User: The target is an SMI1/KNR4 family protein from Micrococcales.

Target sequence: MTQRPALPELYERMVEAELTEIHPWALLLGDKWEHRATHIEEVFPGWEIVPFARRTDNDDVACWDGHRVVLIDDYDLMRDNGVVRRHVMREYPSMDEWLHTAVQDFIEFGPL

Starting nanobody: EVQLVESGGGLVQAGGSLRLSCVASGITKSAALWAWYRQPPGNERDWVATILLDLELYADSVKGRFTVSRDNAKNTLYLQMNSLEPEDTATYYCWDLFFSIWGQGTLVTVSS

Model: All structures and binding changes here are computed, not measured, and reflect how a prediction model judges each variant's interface.

User: The first trial makes S30P and L33Y in the binder's CDR1 and L53F in CDR2, numbered sequentially. What happens?

Model: S30 has no steady contact, L33 touches target V103, and L53 meets target R13 and M14. Predicted binding is greatly improved, and all three replacements carry forward. In a shifted pose, Y33 adds packing and a hydrogen bond with target H100, while F53 also reaches target L10 and A17. P30 makes no steady contact. The rings probably cover more helical surface, though no replacement can take sole credit.

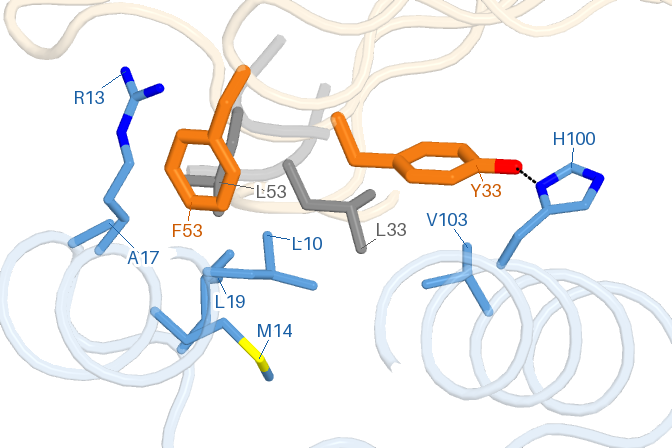
L53F and L33Y near target L10, R13, M14, H100 and V103, with old side chains gray, new ones orange and target residues blue. Here and below, any dashes link polar atoms that lie close in one sampled model; only those that persist from model to model count as bonds in the text.

User: What about L57A in CDR2?

Model: L57 rests against target H100. Compared with the best design so far, predicted binding is sharply reduced. Alanine makes no steady contact, and binder Y33 loses H100 too, so leucine may support that whole patch.

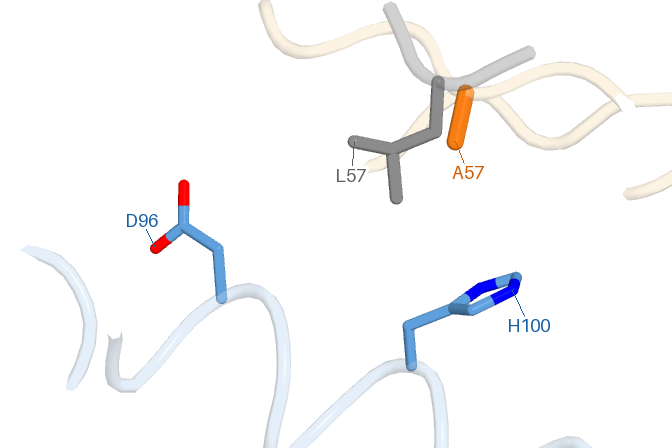
L57A beside target D96 and H100.

User: And A32L, Y33I and L52Y together?

Model: A32 touches target L19, Y33 holds target H100 and V103, and L52 meets target L99. The trio leaves predicted binding much reduced. Y52 takes over the H100 hydrogen bond, I33 moves to L19, and L32 only grazes target A17. Relocating that bond apparently cannot compensate for the other changes.

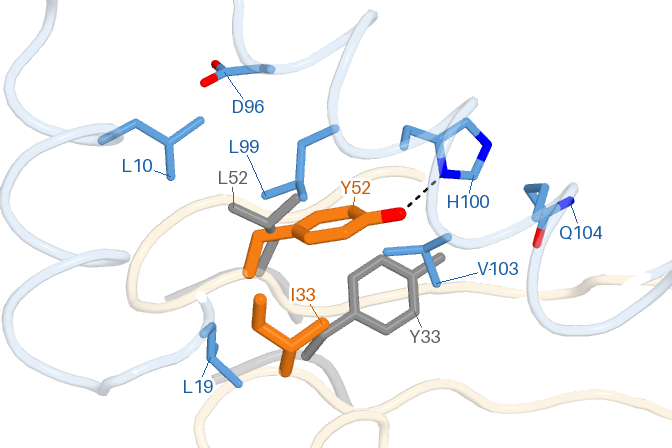
L52Y and Y33I near target L19, L99, H100 and V103.

User: How does F53P fare?

Model: F53 covers target L10, R13, M14 and A17. Predicted binding is reduced. Proline keeps only L10, the pose shifts, and binder D54 loses its salt bridge to R13. The small ring probably cannot span this patch.

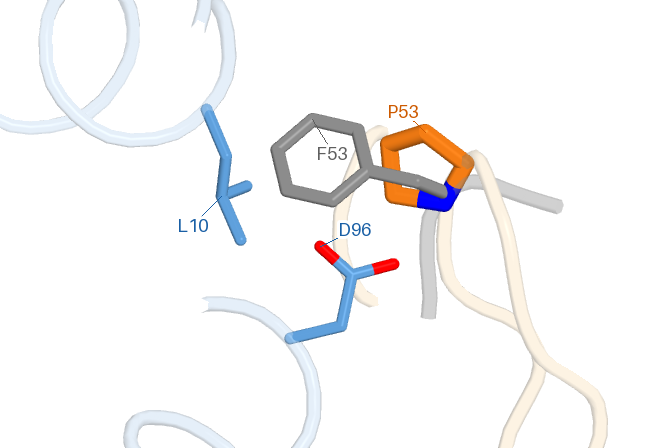
F53P with target L10 and D96, the old binder overlaid on the new pose.

User: What do Y33V and L52R do?

Model: Y33 contacts target H100 and V103, and L52 lies against target L99. Predicted binding is heavily reduced, with no reliable placement of the binder. Losing the ring or bringing charge to a nonpolar spot could each contribute.

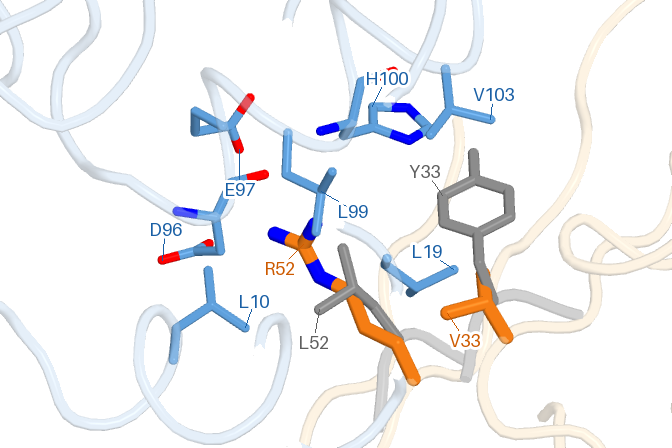
L52R and Y33V on the earlier pose, near target L99, H100 and V103.

User: Suppose the replacement is Y33W?

Model: Tyrosine packs against target V103 and hydrogen bonds to target H100. With tryptophan, predicted binding is reduced. The pose shifts, and W33 meets target L19, I22, V103 and F106 but not H100. The bulkier ring may need a less favorable seating.

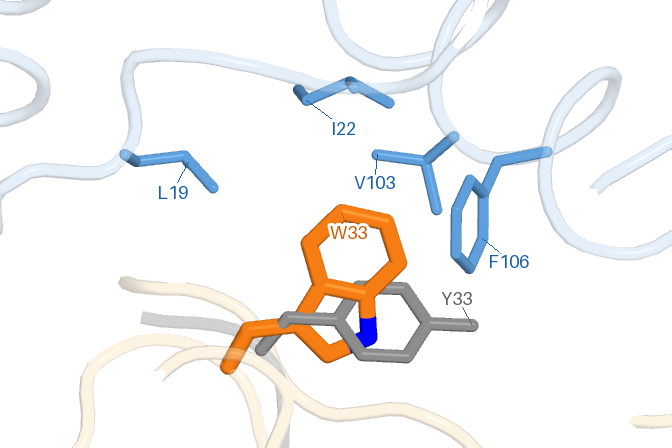
Y33W with target L19, I22, V103 and F106, the old binder overlaid on the new pose.

User: And F53W?

Model: F53 sits on the target helix from L10 to A17. This trial gives greatly reduced predicted binding. The binder adopts another pose, where W53 has no steady contact, suggesting that tryptophan is too large for phenylalanine's site.

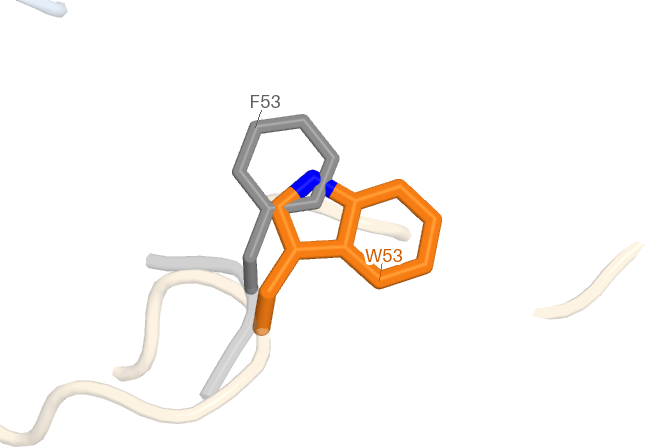
F53W, the old binder overlaid on the new pose, with no target residue close enough to draw.

User: What about L52N and L55H, with L97R in CDR3?

Model: L52 touches target L99, L55 touches target D96, and L97 packs against target L19, V103 and F106. Predicted binding is severely reduced, and the binder's position becomes uncertain. Three nonpolar side chains turn polar at once, plausibly weakening hydrophobic packing, but their effects cannot be separated.

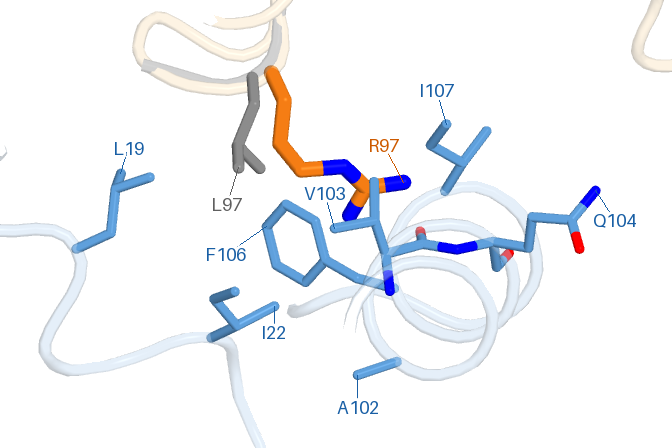
L97R on the earlier pose, near target L19, V103 and F106.

User: How does Y33T compare?

Model: The ring of Y33 lies against target H100 and V103. Predicted binding is again far reduced, and no dependable pose emerges. Threonine keeps a hydroxyl but likely lacks the reach and packing surface.

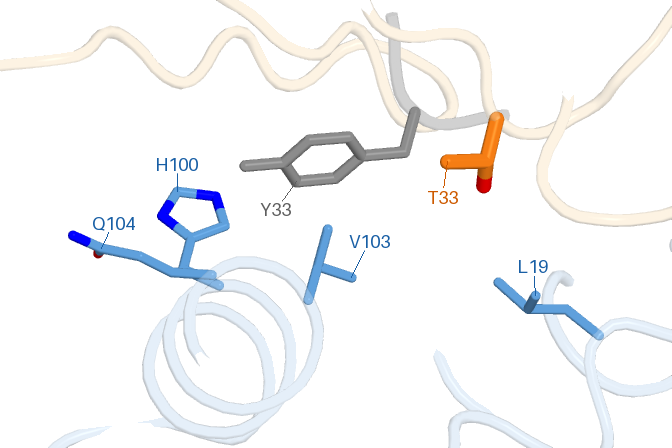
Y33T near target L19, H100, V103 and Q104.

User: What does D54E do in CDR2?

Model: D54 forms a salt bridge with target R13. The replacement leaves predicted binding reduced. In a different pose, E54 makes a backbone hydrogen bond with R13 and touches target A17. Its extra length may spoil the charge pairing in this setting.

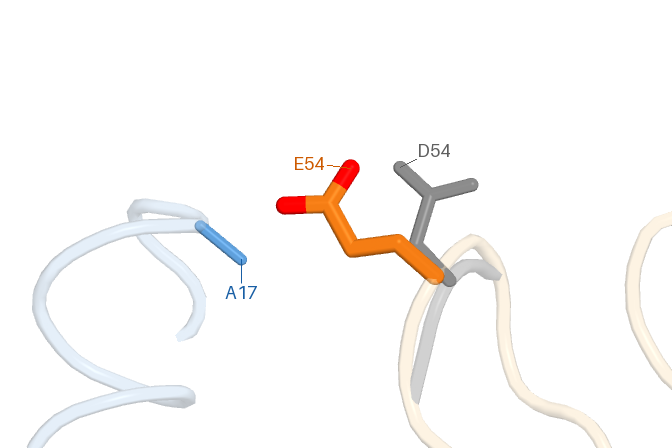
D54E with target A17, the old binder overlaid on the new pose.

User: And L52V?

Model: L52 packs against target L99. Predicted binding is improved, making this the best design so far. V52 meets target V103 as the pose shifts. Binder Y33 trades target H100 for F106, binder Y37 reaches target L112, and binder K29 hydrogen bonds to the backbone of target E16. A shorter nonpolar side chain may let the binder settle better, and Y33's hydrogen bond appears dispensable.

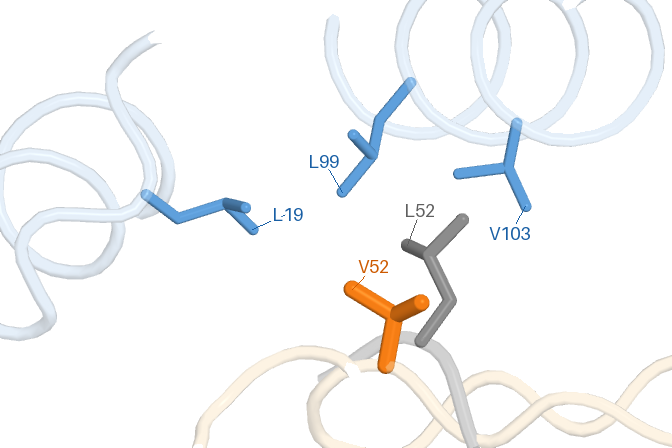
L52V with target L19, L99 and V103, the old binder overlaid on the new pose.

User: What happens on that design with D54E plus F98R in CDR3?

Model: D54 pairs with target R13, and F98 touches target E18. Together they give improved predicted binding, and both carry forward. E54 keeps the salt bridge, while R98 packs against E18 and hydrogen bonds to the backbone of target A17. Arginine plausibly suits this acidic edge. However, it is not tested alone, and V52 may also change how glutamate fits.

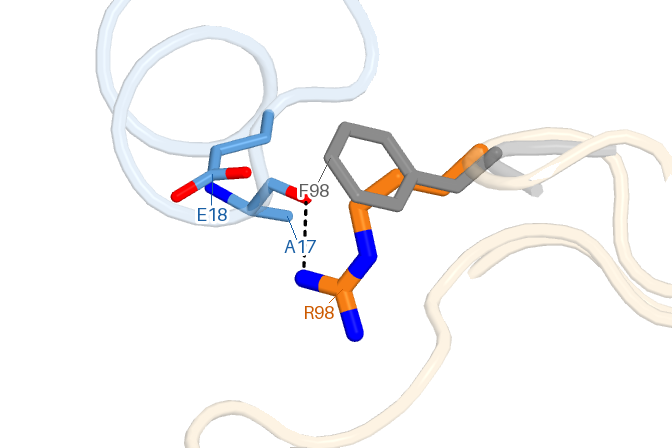
F98R beside target A17 and E18.

User: What about T50L and F53W, both in CDR2?

Model: T50 only brushes target V103 and I107, while F53 covers target L10, R13, M14, A17 and L19. Against the best design so far, predicted binding is greatly reduced, without a trustworthy pose. This fits the earlier F53W result and leaves T50L's effect unknown.

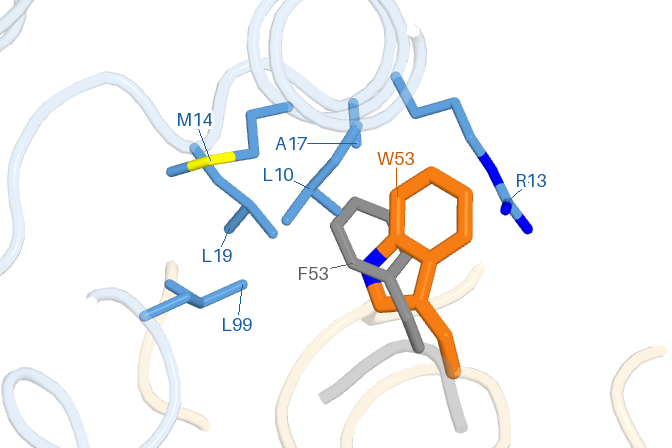
F53W near target L10, R13, M14, A17 and L19.

User: And L97S?

Model: L97 packs against target L19 and F106. With serine, predicted binding is steeply reduced. S97 scarcely reaches L19, and binder W95 loses target L112. A small polar side chain probably leaves this hydrophobic patch unfilled.

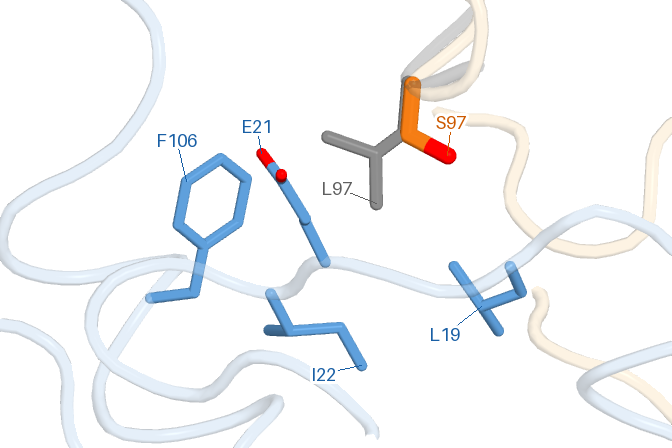
L97S near target L19, I22 and F106.

User: How do T50G and L55R fare?

Model: T50 lies just within reach of target V103 and I107, and L55 packs against target H100 and V103. Predicted binding is strongly reduced. R55 gains salt bridges to target D96 and E97 and a hydrogen bond to H100, but G50 has no steady contact and binder Y33 loses target L19 and F106. Exposed charge pairs may not repay lost packing, and glycine may loosen the backbone.

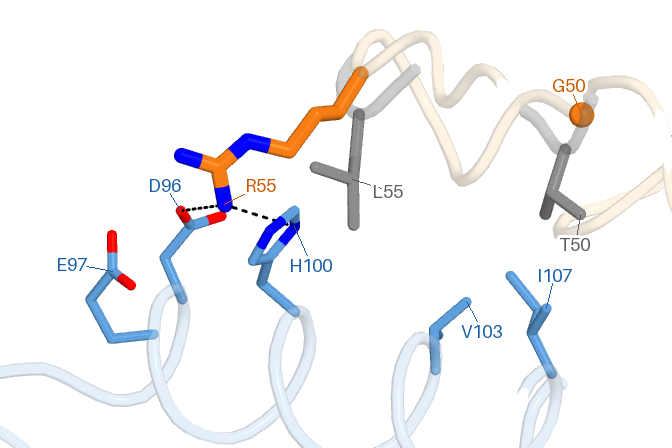
L55R and T50G near target D96, E97, H100, V103 and I107.

User: What about A32I, T50M and V52W?

Model: A32 touches target L19, T50 skims target V103 and I107, and V52 meets V103. The combination has much reduced predicted binding. I32 keeps L19, M50 finds no steady partner, and W52 spreads over target L10, R13, M14, L19 and L99. The pose shifts and binder Y33 loses target L19 and F106, so the added bulk may displace useful contacts.

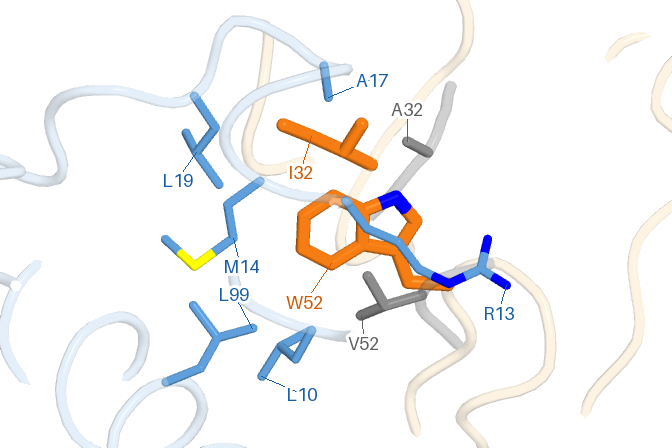
V52W and A32I near target M14, L19 and L99, the old binder overlaid on the new pose.

User: And K29V in CDR1, with L97Q and R98Y?

Model: K29 and R98 both contact target E18, K29 through a salt bridge, and hydrogen bond to the nearby target backbone. L97 covers target L19 and F106. Predicted binding is drastically reduced. In a different pose, V29 and Y98 lack steady contacts and Q97 touches target I107. Both the lost charges and the lost leucine could matter.

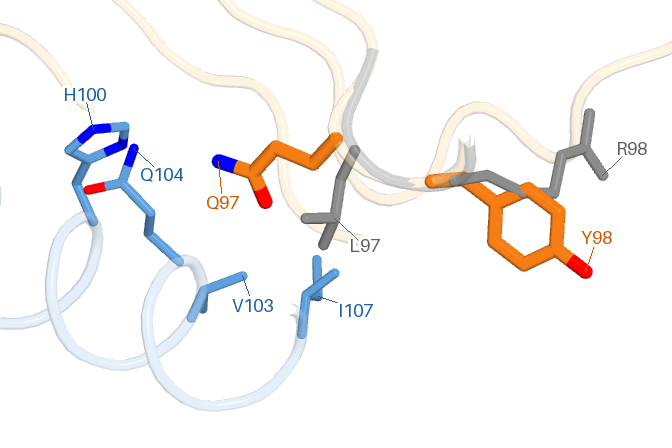
L97Q and R98Y near target V103 and I107, the old binder overlaid on the new pose.

User: What does W95V do in CDR3?

Model: W95 packs against target F106 and L112. Predicted binding is reduced. Valine holds neither, and binder Y33 also loses F106, suggesting that the large ring helps organize this patch.

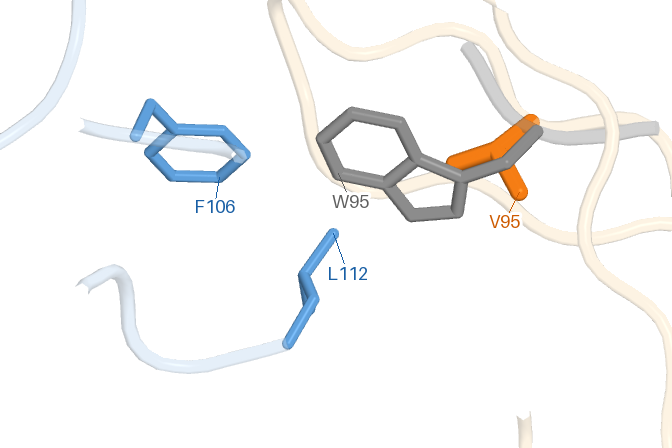
W95V beside target F106 and L112.

User: Which design is best overall?

Model: The one carrying S30P, L33Y, L52V, L53F, D54E and F98R. Its predicted binding is greatly improved over the start, with a confidently modelled interface.

Final sequence: EVQLVESGGGLVQAGGSLRLSCVASGITKPAAYWAWYRQPPGNERDWVATIVFELELYADSVKGRFTVSRDNAKNTLYLQMNSLEPEDTATYYCWDLRFSIWGQGTLVTVSS

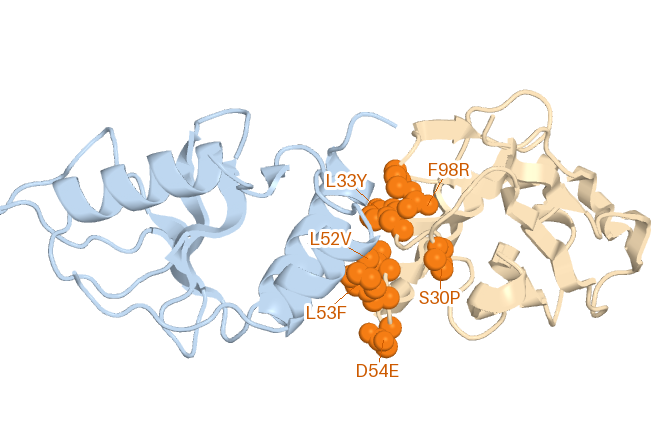
The final complex, with the target pale blue, the binder pale orange and side chains that differ from the start as orange spheres.

User: What does this target want from a binder?

Model: The predictions favor well-fitted hydrophobic packing with charge at the edge. On the binder, that means F53 across the target's L10 to A17 helix, Y33 and L97 on target L19 and F106, and W95 on target F106 and L112. Compact V52 suits target V103, with L57 and probably L55 covering target H100 and V103. An acid at binder position 54 pairs with target R13, and binder K29 and R98 face target E18, though their separate contributions are untested.

The predictions disfavor tryptophan at binder positions 33 and 53, proline at 53, and small side chains at 33, 57, 95 and 97. Bulky or polar residues at 52 and changes at 50 also fare poorly, but only appear in combinations. Extra salt bridges or broader contact offer no predicted gain in the trials where existing packing gives way.